The target was a nucleotide-binding universal stress protein (UspA family) from Carboxydocella.

Target sequence: MKKILVAVDGSRHSDKALKAVKDLLRLNDSLAITVLYVIDIPNNVLAHQAGEISPAVFEEQARINAETVLARARDFFRIDGFEVQTLSKYGHPATVICKVAEYEGYDMIVVGSRGLGAVKGLFMGSISSKVAHLAPCPVLIVK

Starting nanobody, numbered sequentially along the chain: QVQLQESGGGLVQPGGSLRLSCAASGTTISSLIIGWYRQAPGKERELVASILQSGRIFYAESVEGRFTISRDNVKNTLYLQMNSLKPEDTAMYYCRDVITDSWGQGTQVTVSS

Predicted complex (target, then binder):
């Protein structure tokens, strides 16, 4: 009955978010979990002017990374006998997270307080702040 | 404190069957998220099958269709019926309560001609 969307980016903060969701499953194993990875390409365009990597190679690497992160997340749940759905989407992370939650009717969003480019000492990263502001449902921010 | 004791392992020919038992004490088995794990020599433990508190059952792909997990709430016991056994099923089999991370001592299953 409860549908939970947990967003990950492969960072230690998103790993804490996965752990928090697995703890919720231990309390209520009827929860339906989807793990979402958002592939954000726009910053990669600017990097091309400074580097040698083509857009096609960069997109393929980003897709492989998403698959790797999602596979590890599935294995993290599976070791305890929990089956989760995984999903990847292209776009701006906060926008995609909130759109998926609204369109697919999720009851809660779970995110880490910060992501891969986290600045030490900041209270929250830009993505988690935007999700908390824009979300159509309750948000659990995991520190 | 949950205590788990496995039994029913042994030596069996390929294609044979075994039934493993896991007696639980210290709690009611229906309140557990409980399952069977196995570890072959030199490999990491892997989940074989589990029963959630809701009654939902999970099977690893390698055993689906051949193994059946069940529980008996009166005897407070978890079972694993293993049919069509293969040499690849040779391992030490453990039952585990996922909530408390409690493990039994294991029972050896050896599939060899």
């Amino acid at each position: 009955m409860k549908k939970i969307l947990v967003a990950v980016d492969g960072s230690r903060h998103s790993d804490k978010a996965l752990k928090a969701v697995k703890d919720l499953l231990r309390l209520n194993d009827s929860l339906a979990i989807t793990v979402l990875y958002v592939i954000d390409i726009p910053n990669n365009v600017l990097a091309h002017q400074a580097g040698e990597i083509s857009p096609a190679v960069f997109e393929e690497q980003a897709r492989i990374n998403a698959e790797t992160v999602l596979a590890r997340a599935r294995d993290f749940f599976r070791i305890d006998g929990f089956e989760v759905q995984t999903l990847s989407k292209y776009g701006h992370p906060a926008t995609v997270i909130c759109k998926v939650a609204e369109y697919e009717g999720y009851d809660m969003i779970v995110v880490g307080s910060r992501g891969l480019g986290a600045v030490k000492g900041l209270f929250m990263g830009s993505i988690s702040s935007k999700v908390a502001h824009l979300a159509p449902c309750p948000v659990l921010i995991v520190k | 404190q949950v205590q788990l004791q496995e039994s029913g392992g042994g030596l069996v020919q390929p294609g044979g069957s075994l039934r493993l038992s896991c007696a639980a004490s210290g709690t009611t088995i229906s309140s557990l998220i409980i399952g069977w794990y196995r570890q072959a020599p030199g490999k990491e433990r892997e989940l074989v099958a589990s029963i959630l508190q809701s009654g939902r059952i999970f099977y690893a792909e390698s055993v689906e269709g051949r193994f059946t997990i069940s529980r008996d709430n009166v005897k407070n016991t978890l079972y694993l019926q293993m049919n069509s056994l293969k040499p690849e099923d040779t391992a030490m089999y453990y039952c585990r309560d996922v909530i408390t991370d409690s493990w039994g001592q294991g029972t050896q299953v050896t599939v060899s001609s």

All structures and effects on binding were computational predictions, not measurements.

In trial 1, Ile33Phe+Arg96Thr was predicted to bind worse than the starting design, which served as the template. Binder Ile33 in CDR1 had rested against target Phe82, and Arg96 in CDR3 had formed a salt bridge with target Asp80. The variant could not be placed reliably. Crowding by phenylalanine or loss of the positive charge may have been responsible, and neither mutation was kept.

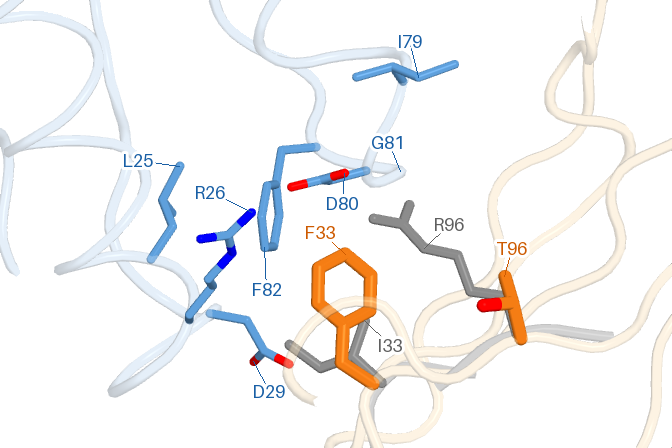
Ile33Phe+Arg96Thr overlaid on the template near target Asp80 and Phe82, with old side chains gray, new ones orange and target residues blue. Dashes in these pictures mark polar contacts in a single prediction; some don't hold up in repeat predictions, and the text doesn't count them.

Trial 2 concerned Gln53His+Ser54Tyr in CDR2. The pair hurt predicted binding and was dropped. Both original residues had hydrogen-bonded to target Asp29 through their backbones, and Ser54 also through its hydroxyl. No dependable binding mode emerged for the variant, possibly because the larger rings hindered the loop's close approach to the aspartate.

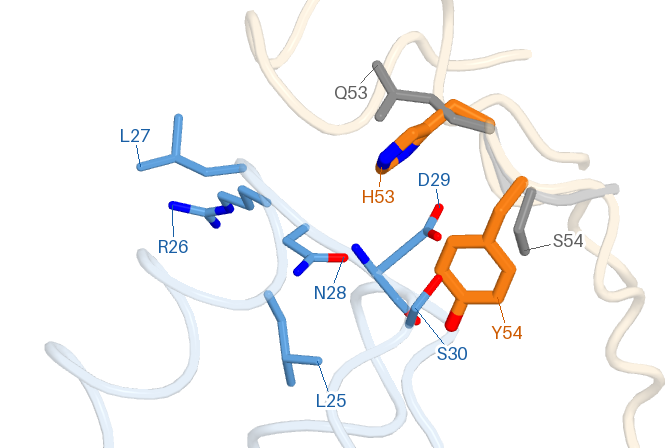
Gln53His+Ser54Tyr overlaid on the template beside target Asn28, Asp29 and Ser30.

In trial 3, modelled binding of the Phe58Leu+Arg96Leu variant was impaired, and the template was retained. Binder Phe58 in CDR2 had lain against target Arg78 and Glu83, while Arg96 had paired with target Asp80. Leucine offered less surface at the first position and no charge at the second. Either loss could have mattered, but the new contacts were uncertain.

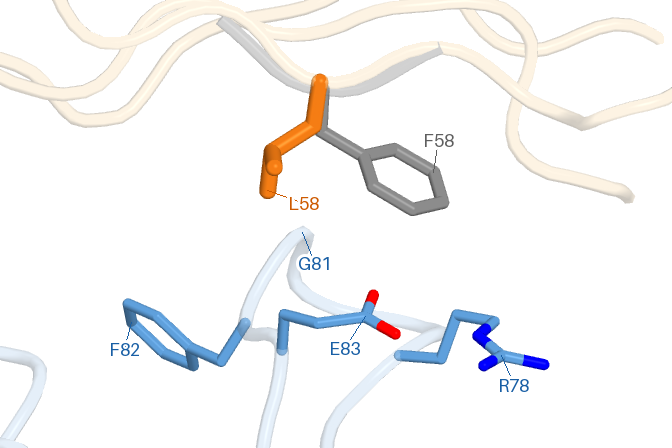
Phe58Leu overlaid on the template near target Arg78 and Glu83.

In trial 4, Leu52Arg+Gln53Arg in CDR2 appeared to help binding in the model, and the variant became the template. Arg52 preserved the leucine's packing against target Asp29 and Phe82 and added a hydrogen bond to the Asp29 backbone. Arg53 kept its own backbone bond to Asp29, gaining a salt bridge with that residue and a hydrogen bond to the backbone of target Arg26. Binder Ile33 also came to touch Asp29, whereas Ser54 and Arg56 lost their hydrogen bonds to it. Charge pairing with the aspartate plausibly outweighed those losses, although the mutations were not tested separately.

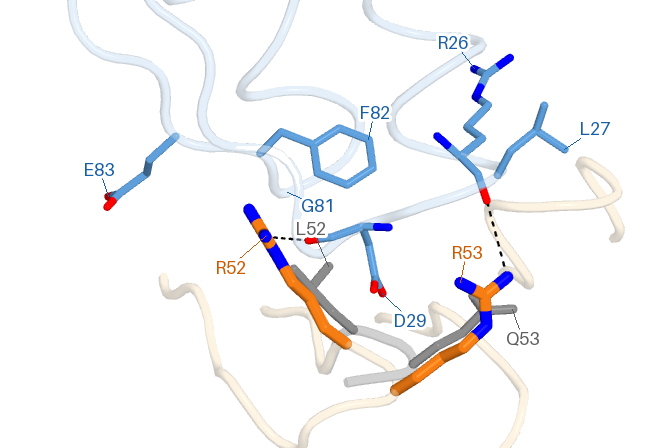
Leu52Arg+Gln53Arg with target Arg26, Asp29 and Phe82.

In trial 5, Arg52Leu+Arg53Ile was computed to bind far worse than the template and was discarded. It removed the side chains that had made polar contacts with target Arg26 and Asp29, and the nanobody's position became uncertain. Because the starting design had accommodated Leu52, suspicion fell more on Ile53, which could not form a salt bridge.

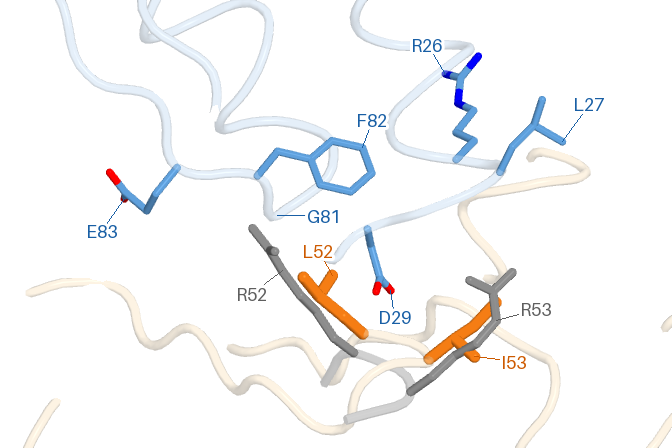
Arg52Leu+Arg53Ile near target Arg26, Asp29 and Phe82.

Trial 6 introduced Arg52Tyr+Val98Asp. The pair greatly weakened predicted binding and was not kept. Binder Arg52 had contacted target Asp29 and Phe82, and Val98 in CDR3 had sat against target Asp80. With no reliable arrangement for the variant, the cause could only be inferred: Asp98 may have been repelled by Asp80, or the rigid tyrosine may have fitted poorly in place of a flexible arginine.

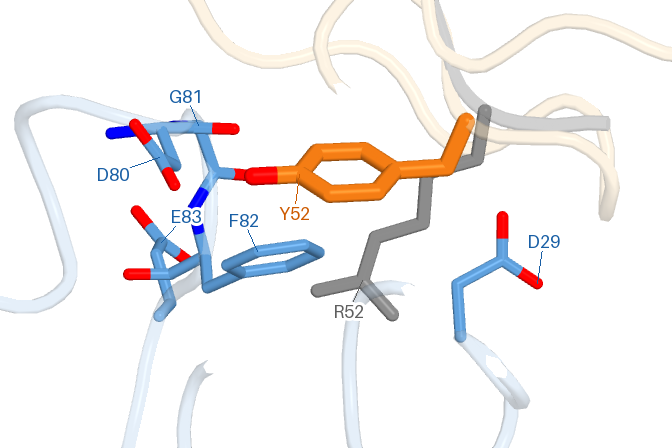
Arg52Tyr overlaid on the template near target Asp29 and Phe82.

In trial 7, expected binding of the Arg53Tyr+Ile99Tyr variant was severely impaired, so the template stood. Binder Arg53 had bonded to target Arg26 and Asp29, while Ile99 in CDR3 had only grazed Arg26. The tyrosines could not be located with confidence. Loss of the Asp29 salt bridge was a plausible cause, though extra bulk at position 99 may have contributed.

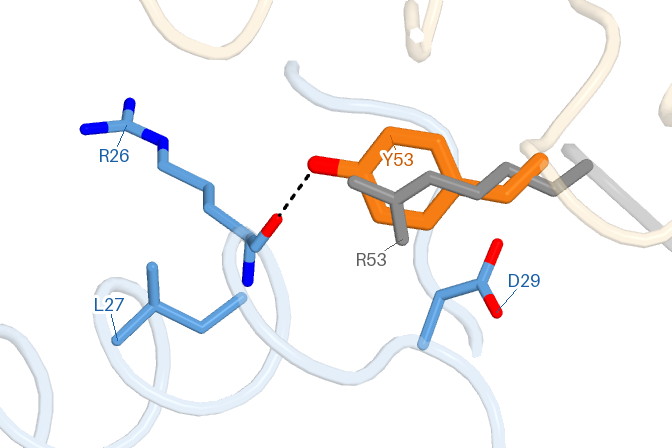
Arg53Tyr beside target Arg26, Leu27 and Asp29.

In trial 8, Ser30Phe+Val98Phe appeared to hurt modelled binding greatly and was rejected. The binder's Ser30 in CDR1 had made no lasting contact, whereas Val98 had lain against target Asp80. The resulting complex was poorly defined. A large ring in the space occupied by valine seemed the likelier problem, but an effect on CDR1 was not excluded.

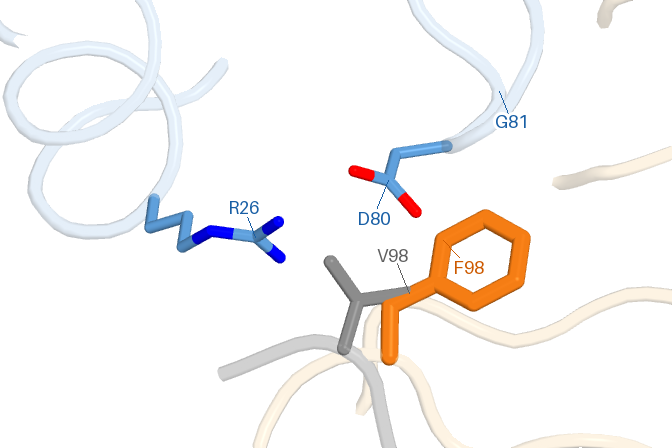
Val98Phe near target Arg26, Asp80 and Gly81.

In trial 9, Arg52His+Phe58Glu gave far worse predicted binding than the template and was set aside. Binder Arg52 had engaged target Asp29 and Phe82, and Phe58 had covered target Arg78, Gly81 and Glu83. No trustworthy contacts could be assigned afterwards. Histidine may have fallen short of the Asp29 backbone, and glutamate would have brought a like charge toward Glu83.

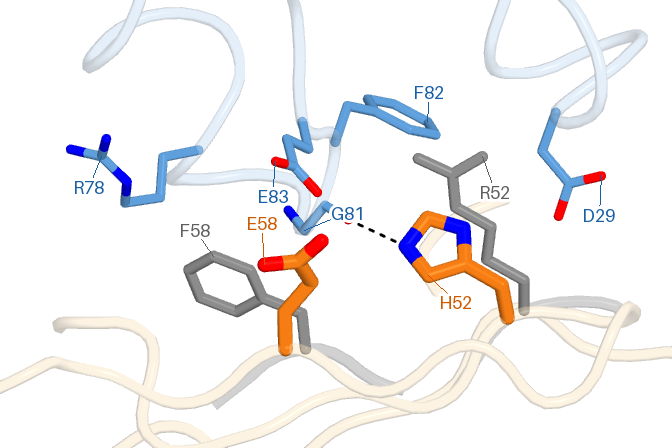
Arg52His+Phe58Glu with target Asp29, Arg78, Phe82 and Glu83.

Trial 10 concerned Ser54Ile+Phe58Val in CDR2. The pair helped predicted binding and entered the template. Ser54 had lacked a stable contact since trial 4, whereas Ile54 settled against target Asp29 and Ser30. Val58 retained only Glu83 among the phenylalanine's partners, but binder framework residue Leu47 now met target Arg78, as did a hydrogen bond from the backbone of binder Tyr59. Isoleucine may have supplied useful packing surface, and the smaller valine may have let its neighbours approach the target.

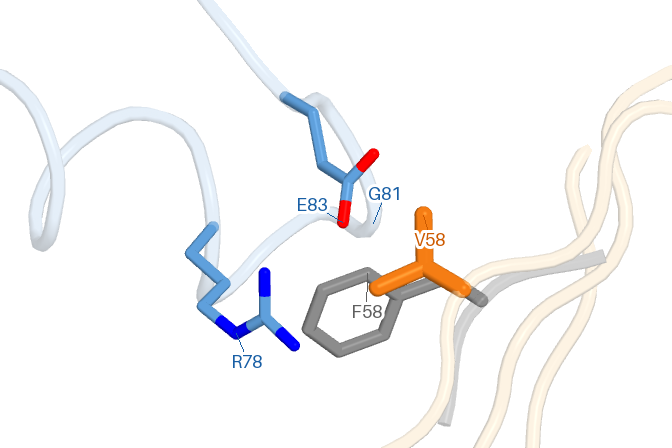
Phe58Val beside target Arg78, Gly81 and Glu83.

In trial 11, computed binding of the Ile33Phe+Val58Phe variant was strongly impaired, and neither mutation was retained. Binder Ile33 had touched target Asp29 and Phe82, and Val58 target Glu83, but the variant's orientation was unresolved. Earlier templates had accommodated Phe58, while Phe33 had also featured in trial 1, suggesting limited room at position 33 without proving it.

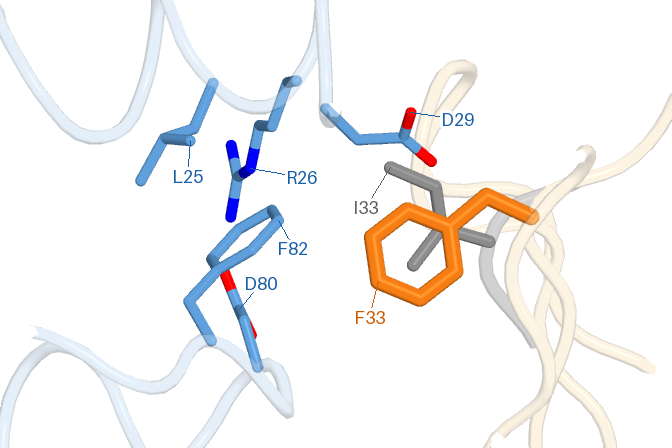
Ile33Phe among target Arg26, Asp29, Asp80 and Phe82.

In trial 12, Ile33Val+Val98Leu appeared to weaken binding sharply in the model and was dropped. Binder Ile33 had rested on target Asp29 and Phe82, and Val98 on target Asp80, and the variant had no well-supported placement. The contacts did not explain so large an effect from conservative mutations, although one or both sites may have required a close fit.

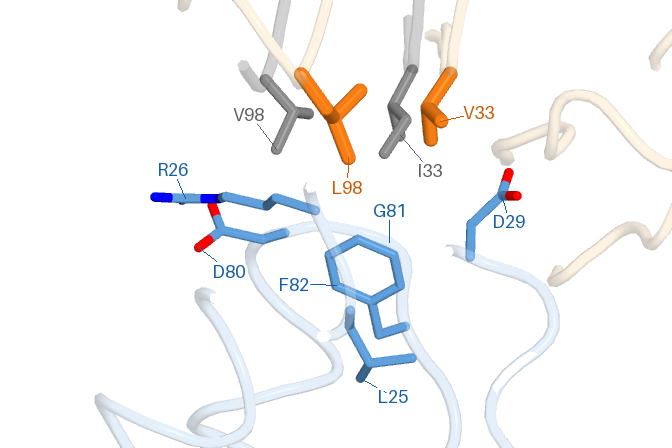
Ile33Val+Val98Leu with target Asp29, Asp80 and Phe82.

In trial 13, Arg52Val+Ile99Leu was predicted to bind better than the template and replaced it. Val52 still lay against target Asp29 and Phe82 but lacked the arginine's hydrogen bond to the Asp29 backbone. Binder Arg56 took up that bond, and also packed against target Ser30 and bonded to its backbone. In CDR3, Leu99 pressed against target Arg26, which isoleucine had scarcely reached. Binder Ile33 lost contact with Asp29, and Leu47 with target Arg78. The compact valine may have made room for Arg56, and leucine's different branching may have suited the long Arg26 side chain.

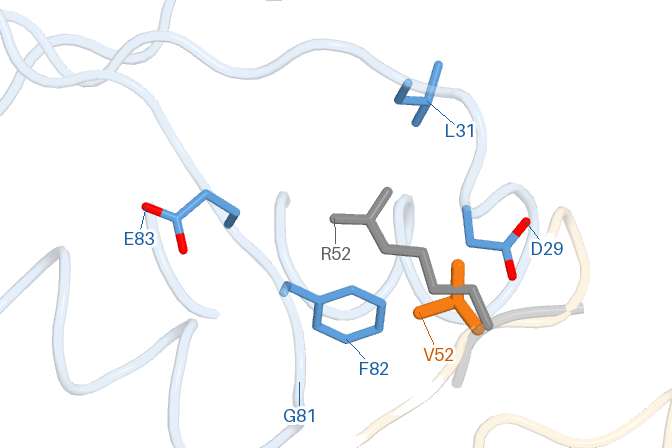
Arg52Val near target Asp29, Leu31 and Phe82.

Trial 14 introduced Thr28Ser+Tyr59Gln. The pair made little difference to predicted binding, and the template was kept. Neither threonine nor serine at CDR1 position 28 engaged the target persistently. In CDR2, Gln59 made the same hydrogen bond to target Arg78 as Tyr59, presumably because the bond came from the binder's backbone.

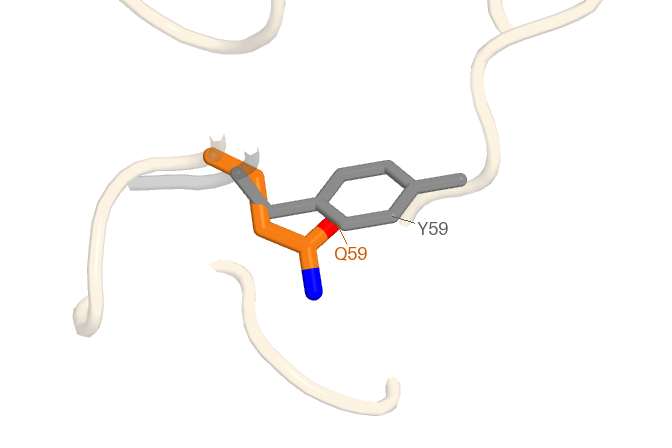
Tyr59Gln, with no target residue close enough to be drawn.

In trial 15, modelled binding of the Ser30Met+Tyr59Gln variant was essentially unchanged, and it was not adopted. Binder position 30 in CDR1 lacked a consistent contact with either side chain, and the Gln59 backbone again bonded to target Arg78. Neither mutation seemed to alter a group on which the interface depended.

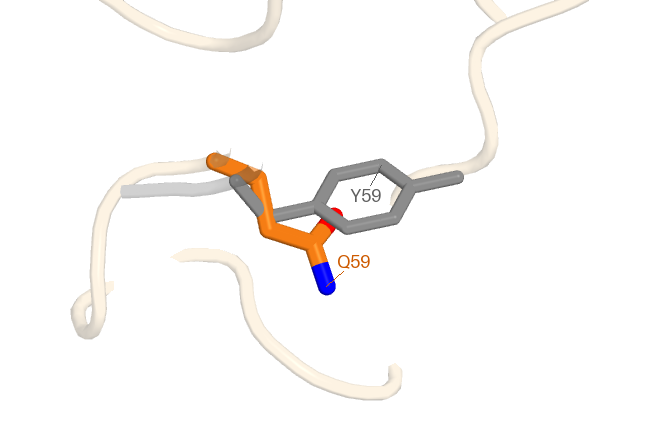
Tyr59Gln in the trial 15 variant, with no target residue within drawing range.

The best design overall was that of trial 13, carrying Leu52Val+Gln53Arg+Ser54Ile+Phe58Val+Ile99Leu relative to the start. It was predicted to bind far better than the starting nanobody, with moderate confidence in the modelled interface.

Final sequence: QVQLQESGGGLVQPGGSLRLSCAASGTTISSLIIGWYRQAPGKERELVASIVRIGRIVYAESVEGRFTISRDNVKNTLYLQMNSLKPEDTAMYYCRDVLTDSWGQGTQVTVSS

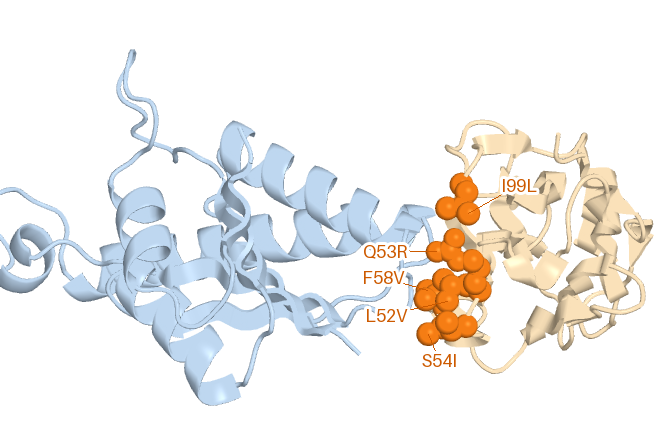
The whole final complex, with the target pale blue, the binder pale orange and side chains that differ from the start as orange spheres.

The predictions favored a binder spanning two helix-to-loop segments of the target, Leu25 to Leu31 and Arg78 to Glu83, with an arginine facing the aspartate in each. Binder Arg53 paired with Asp29, and Arg96 with Asp80 despite the nearby positive charge of target Arg26. Hydrogen bonds to the target's backbone ran from binder Tyr37 and Arg96 to Ile79, from Arg53 to Arg26, and from Arg56 to Asp29, Ser30 and Leu31. The backbones of binder Tyr59 and Val98 bonded to target Arg78 and Arg26, respectively.

Around these polar contacts, the predictions favored aliphatic binder side chains: Ile33 on target Phe82, Val52 on Asp29 and Phe82, Ile54 on Asp29 and Ser30, Val58 on Gly81 in the final model, Val98 on Asp80 and Leu99 on Arg26. Binder position 52 also accommodated leucine or arginine, and Ser28, Met30 and Gln59 were tolerated. Because mutations came in pairs, preferences at single positions remained inferences. Within that limit, the predictions argued against removing the binder's positive charges at 53 and 96, placing aromatic rings at 33, 52 or 98, resizing Ile33 and Val98, or setting acidic residues at 58 or 98 opposite the target's own carboxylates.